How do you grip a surface where oily side chains sit among charges and exposed backbone? The oily groups favor burial, but any polar group buried with them needs a partner to replace its water. That is the problem posed by our target, Immunity protein 50 of a polymorphic toxin system from Actinomycetes. Every structure and binding effect here comes from computation, not measurement.

Here is the target: MKFIEIEEIDGGYFLDPRKYLQELKLIGPDLPPGARRFAQDADHYDFAASKCVKDLTLSSVSISGGNGSLSAEVEFAPNKFKHESGLSVRYWGLVNLMVEVSPEAGGSGVRSETVRLGDVQLDEILPHESGCAHEIAFTGGVIRIVSADLVAEWRLAGE

And here is the starting binder, a nanobody: EVQLVESGGGLVQAGGSLRLSCAASGFTVSKYAMGWYRQAPGKQRVVVASIDVEGITGYSNSVKGRFTISRDNAKNTVYLQMNSLKPEDTAVYYCAKGRSNLLSFGESDLDYWGQGTQVTVSS

The two are predicted to dock like this:
């Protein structure tokens, strides 16, 4: 994360999107249209809202090479108590995709063994020479995508 | 050592009220999201309420308008005020500590649980 602050503190983490939200006002015009709509959605960083990415889980990542270019689709499953539907994010003009699972996913607890990647915590979308860079932090890892643009749709998986 | 100790459960008639307390030690509650979860016999544990470090709250639809989560930072304690109780609210209630400051509805966001307190609502 470039602007979202992540600080390891005694017994946990402090996560602060406020610096990114300020920067987003400045860089928003430099984002491609799909990325801009998704990043600037009023609910995106409203952690109580049903259209906030926090608490989603990863369902699948698929990569397609049709038409001489690479695309990816990342499917997220809803949290049954927060979200009304899952989220599909499609990326085209794919330049980079990385999925990393962290073995040190936080402190020891009664239930820490139940998660490898875990839930979405925060994401950051920045302008890139190739379009946009999307970094998605999970409780147990990170996904990074560089693409020409993206489109995000809140829907049931496969729709 | 992180510890969460729930209290205030018991037997209550439908329509009644209870207040649950969660005394925390080994960490500062004001630095983390906190939550209440419940588990009825033979069912999965599910979220009831969550509160973040700035006091923003979230509730499951089944308890919205009836339950209130709150925090007393000076006492390092989290509360769940339960009003208009129904037999369906019968469960063991657990206090949980978030891994971070952000409002949480997912168990992967939680790192410690209390032992639980029984709430029984008779019709």
């Amino acid at each position: 994360m470039k602007f979202i602050e992540i600080e390891e503190i005694d017994g946990g983490y402090f996560l602060d999107p406020r610096k990114y939200l300020q920067e987003l006002k400045l860089i928003g015009p430099d984002l491609p249209p799909g990325a801009r709509r998704f990043a600037q959605d009023a609910d995106h960083y409203d952690f109580a809202a049903s259209k906030c990415v926090k608490d989603l889980t990863l369902s699948s990542v698929s990569i397609s090479g049709g038409n001489g270019s690479l695309s990816a689709e990342v499917e997220f499953a809803p949290n049954k108590f927060k979200h009304e539907s899952g989220l599909s994010v499609r990326y085209w003009g794919l330049v980079n995709l990385m999925v990393e699972v962290s073995p040190e996913a936080g402190g020891s607890g009664v239930r820490s063994e139940t998660v490898r990647l875990g839930d979405v915590q925060l994401d950051e979308i920045l302008p890139h020479e190739s379009g946009c860079a999307h970094e998605i932090a999970f409780t147990g890892g990170v996904i990074r995508i560089v693409s020409a643009d993206l489109v995000a749709e809140w829907r049931l998986a496969g729709e | 050592e992180v510890q969460l100790v729930e209290s205030g459960g018991g037997l209550v008639q439908a329509g009644g009220s209870l207040r649950l307390s969660c005394a925390a030690s080994g960490f500062t509650v004001s630095k983390y999201a906190m939550g209440w979860y419940r588990q009825a016999p033979g069912k999965q544990r599910v979220v009831v309420a969550s509160i973040d470090v700035e006091g923003i709250t979230g509730y499951s639809n089944s308890v919205k308008g009836r339950f209130t989560i709150s925090r007393d930072n000076a006492k390092n304690t989290v509360y769940l005020q339960m009003n208009s109780l129904k037999p369906e609210d019968t469960a063991v209630y657990y206090c949980a500590k978030g891994r971070s400051n952000l409002l949480s509805f997912g168990e992967s966001d939680l790192d410690y649980w209390g032992q639980g307190t029984q709430v029984t609502v008779s019709s």

Numbering runs sequentially along each chain. Most contacts come from the binder's CDR3 loop, and each design is made from the best so far, which I call the working design.

We begin in CDR3, with S to W at position 100 and D to Y at position 111. Set against the working design, predicted binding is far inferior. The small S100 rests against target Y13 and L15, while D111 only grazes the target. The variant has no reliable pose; tryptophan may be too bulky, but either edit could be responsible.

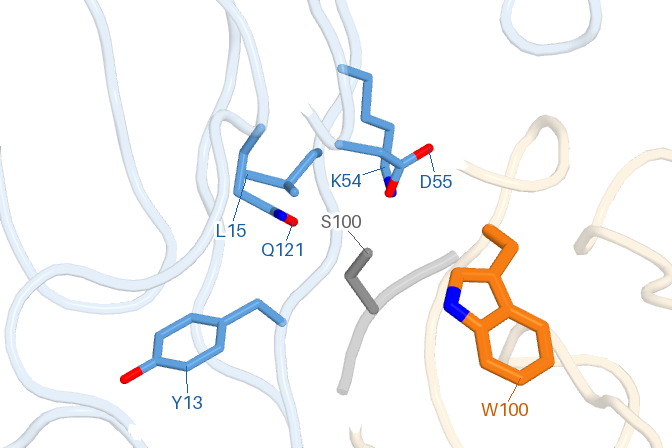
S to W at position 100, overlaid on the earlier pose near target Y13 and L15, with the old side chain gray, the new orange and target residues blue. Dashes in these pictures mark polar contacts in a single prediction; the description keeps to bonds found in a majority of the models.

Next come F to Y at position 105 and G to N at position 106. The predicted verdict: a greatly impaired binder. F105 lies against target D55 and K82, and its backbone hydrogen-bonds to N79. G106 brushes D55, N79 and D119. With no dependable structure, I can only suggest that the added hydroxyl or the loss of glycine's flexibility disturbs the loop.

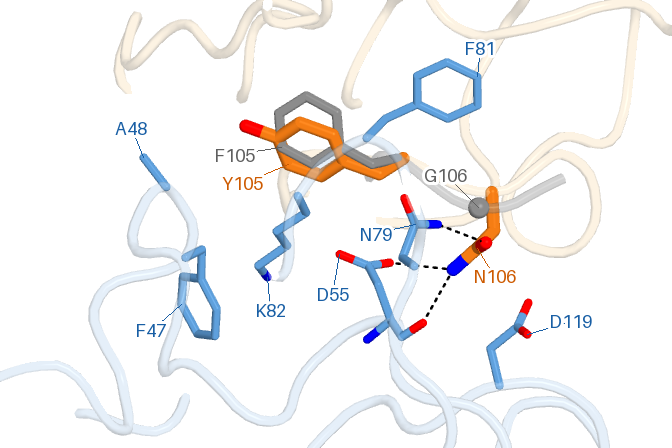
F to Y at position 105 and G to N at position 106, with target D55, N79, K82 and D119.

Carrying S to L at position 108 and L to Y at position 110, the modelled complex appears more stable. Binder position 108 trades hydrogen bonds with target D119 for packing against R116, and binder D109 gains a hydrogen bond to target T139. Position 110 makes no lasting contact before or after. We cannot divide the credit, and both edits enter the working design.

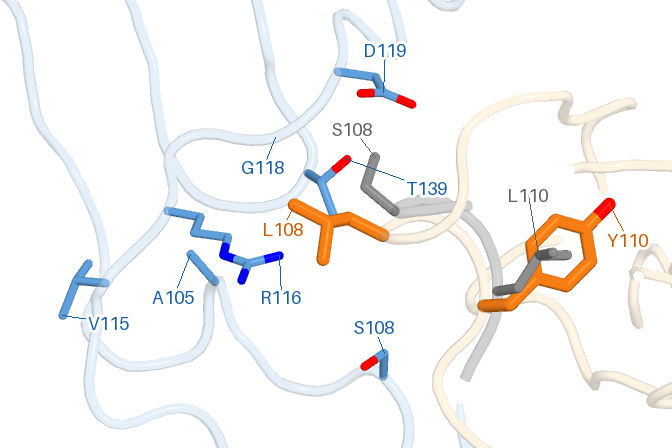
S to L at position 108 and L to Y at position 110, with target R116, D119 and T139.

Now take L to Y at position 102 with D to A at position 111. Computed binding falls far below the working design's. L102 nestles among target L15, F47, K54 and L122, a largely hydrophobic cluster, whereas D111 is peripheral. No trustworthy pose emerges, but those old contacts make the tyrosine my suspect.

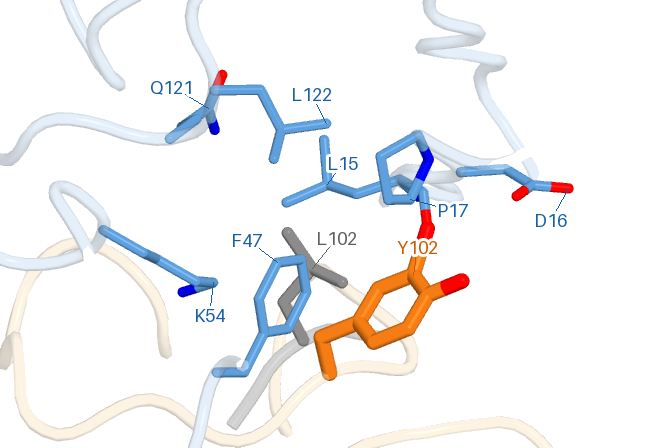
L to Y at position 102, among target L15, F47, K54 and L122.

What about L to W at position 102 with D to L at position 111? The computed verdict is a much poorer binder. It cannot be placed reliably. Tryptophan may overfill the space leucine occupies, though the lost charge at 111 could also matter.

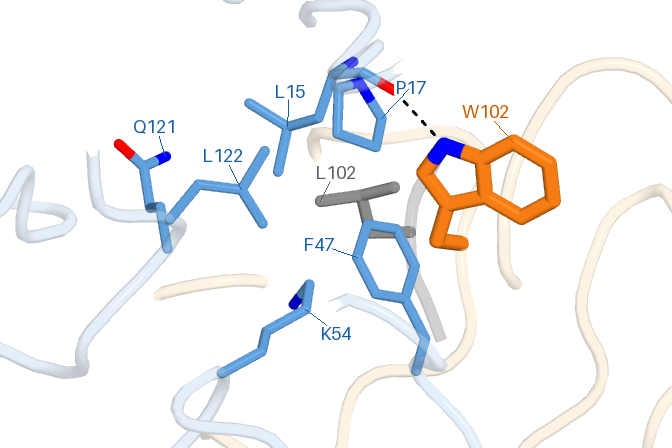
L to W at position 102, with target L15, F47, K54 and L122.

With S to R at position 100 alone, the predicted complex looks far less stable. Serine sits against target L15, and arginine leaves us without a convincing pose. Since the tryptophan design also suffered, I infer that there is little room here.

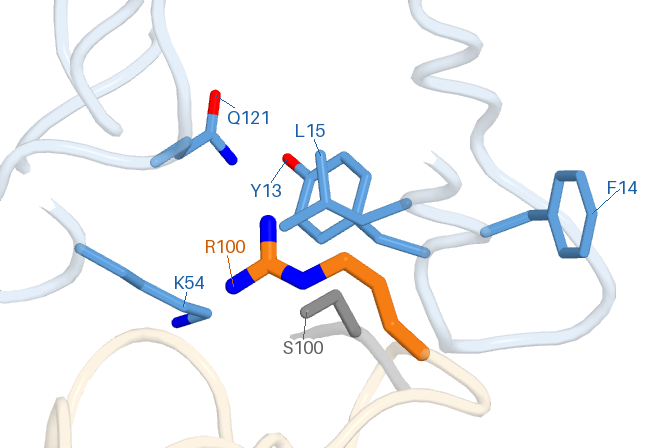
S to R at position 100, near target Y13, L15 and K54.

Moving to CDR1, we have Y to L at position 32. Against the working design, predicted binding is superior. Tyrosine touches target I9, G11 and G12 and hydrogen-bonds to the backbone of D10 and G12. Leucine keeps the packing without those bonds, which perhaps did little to repay the cost of taking a hydroxyl out of water. We carry L32 forward.

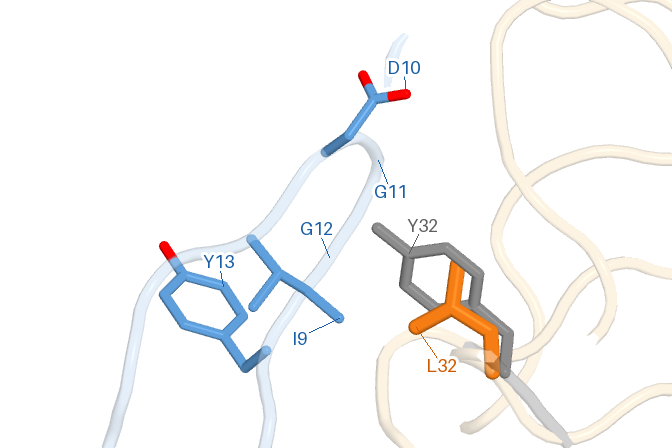
Y to L at position 32, beside target I9, D10, G11 and G12.

Back in CDR3, consider R to G at position 99 and N to S at position 101. The prediction: a severely impaired binder. Both original residues pair their backbones with target Y13, in a strand. R99 also touches target T139, while N101 lies against F14 and L15 and bonds to the L15 backbone. The new contacts are uncertain, but shorter side chains and a floppier loop could undermine that pairing.

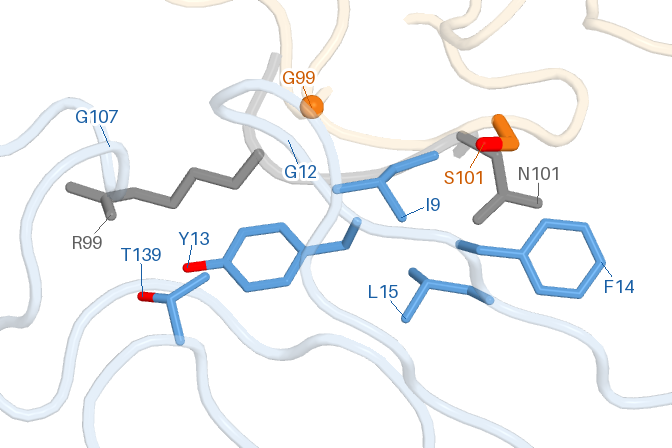
R to G at position 99 and N to S at position 101, with target Y13, F14, L15 and T139.

Carrying only L to Y at position 102, the modelled complex appears far less stable. Leucine's fit among target L15, F47, K54 and L122 gives way to an unresolved pose. So this edit suffices without any change at 111, probably because a long, flat ring suits the cluster poorly.

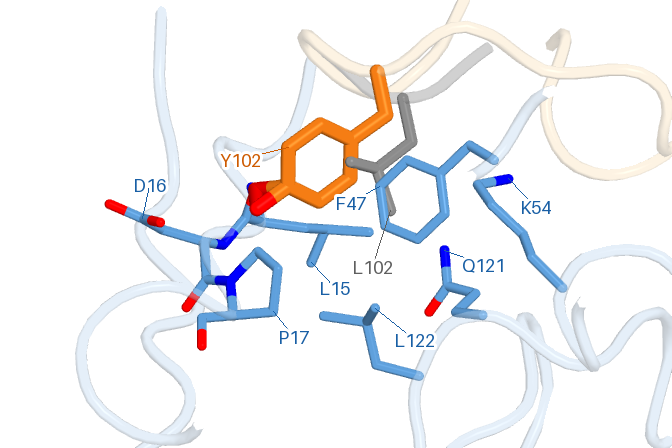
L to Y at position 102, with target L15, P17, F47 and L122.

Another design pairs K to H at position 31 with G to Y at position 106. Its computed binding is far inferior to the working design's. K31, in CDR1, hardly reaches target I9, and G106 skims D55, N79 and D119. Such light contacts explain little, and there is no reliable new pose, although tyrosine might crowd a spot where glycine fits.

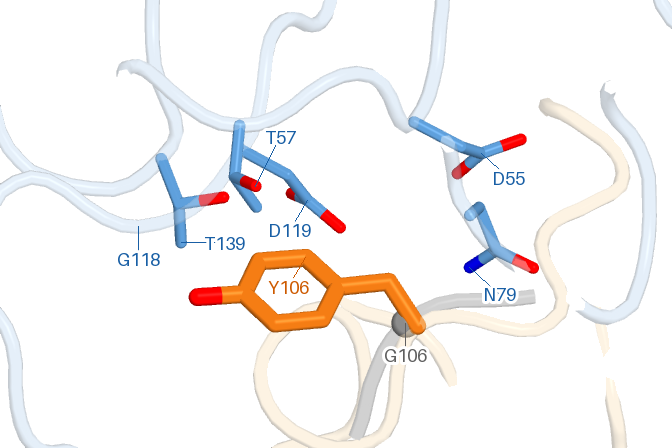
G to Y at position 106, overlaid on the earlier pose near target D55, N79 and D119.

Then we have N to Y at position 101 and F to M at position 105. The verdict is a much weaker predicted binder. N101 holds the target strand from Y13 to L15, and F105 contacts target D55, N79 and K82. The variant's placement is uncertain; a ring replacing the small amide might disrupt the bonds to the strand.

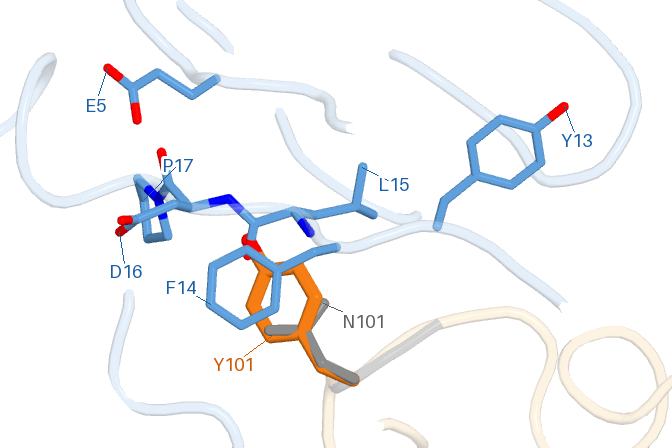
N to Y at position 101, overlaid on the earlier pose beside target Y13, F14 and L15.

With L to F at position 102 and F to Y at position 105, the computed complex looks much less stable. No credible pose shows what becomes of either residue's packing. Phenylalanine lacks tyrosine's hydroxyl, so shape may be the trouble beside target L15 and F47, but the edit at 105 clouds that inference.

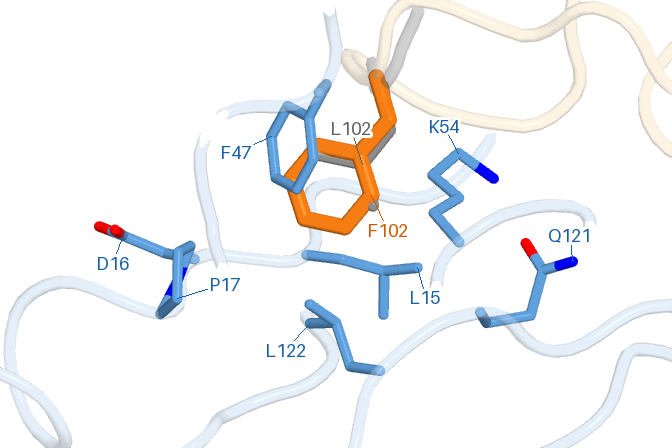
L to F at position 102, among target L15, F47, K54 and L122.

Now set F to M at position 105, alone, against the working design. Predicted binding is about the same. Methionine keeps the backbone bonds to target D55 and N79 and the packing against K82, losing that against D55, while binder L108 picks up target G118. This points to Y101 as the likely problem in the earlier pair. The working design keeps F105.

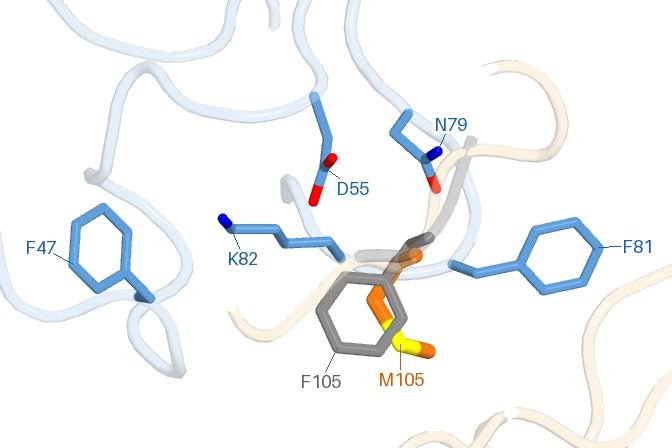
F to M at position 105, with target D55, N79 and K82.

Consider G to L at position 58, in CDR2, with L to S at position 108. The computed verdict: an improved binder. L58 reaches target K82, where glycine had no lasting contact, plausibly using lysine's hydrocarbon stem. The restored S108 exchanges packing against target R111 and R116 for hydrogen bonds to D119 and T139. Binder G106 gains a backbone bond to target D55, while L32 loses its packing against target G12, and F105 against D55. Neither edit is isolated, and both go forward.

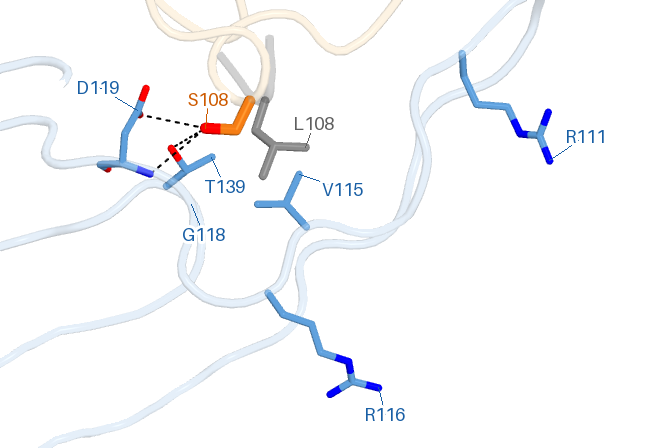
L to S at position 108, with target R111, R116, D119 and T139.

Carrying K to S at position 97 and S to E at position 108, the modelled complex appears far less stable. K97, in CDR3, bonds to the backbone of target G11, and S108 to D119 and T139. Lacking a dependable pose, I suspect that serine cannot span lysine's reach, or that glutamate is repelled by D119.

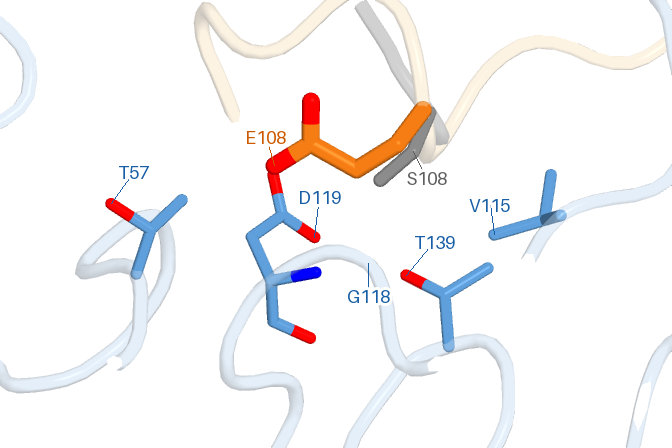
S to E at position 108, overlaid on the earlier pose near target D119 and T139.

The best design overall therefore differs from the start by L32, L58 and Y110. It is predicted to bind far better, with moderate confidence in its interface.

Its sequence is: EVQLVESGGGLVQAGGSLRLSCAASGFTVSKLAMGWYRQAPGKQRVVVASIDVEGITLYSNSVKGRFTISRDNAKNTVYLQMNSLKPEDTAVYYCAKGRSNLLSFGESDYDYWGQGTQVTVSS

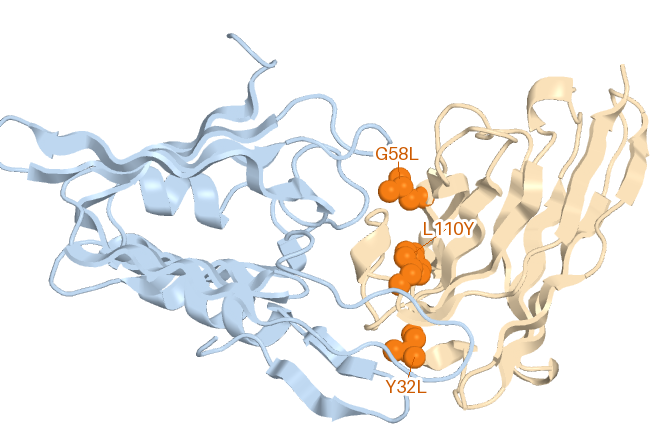
The whole final complex, target pale blue and binder pale orange, with side chains that differ from the start as orange spheres.

So what does this target want? The predictions favor a CDR3 that pairs with the target's Y13 strand through R99 and N101, seats L102 in the hydrophobic cluster, and lays L103 against target F47 and A48. Position 105 accepts phenylalanine or methionine. Polar groups find partners: binder K97 with the target's G11 backbone, S108 with D119, and D109 with K54, although leucine is also workable at 108. Around that core, the favored contacts are aliphatic, with binder L32 against target G11, L58 against K82, and framework V46 and V47 against F81.

The predictions argue against aromatics at 102, bulk at 100 and a ring at 101. More tentatively, since these edits came in pairs, they favor keeping glycine at 106 and avoiding tyrosine at 105 or an acid at 108.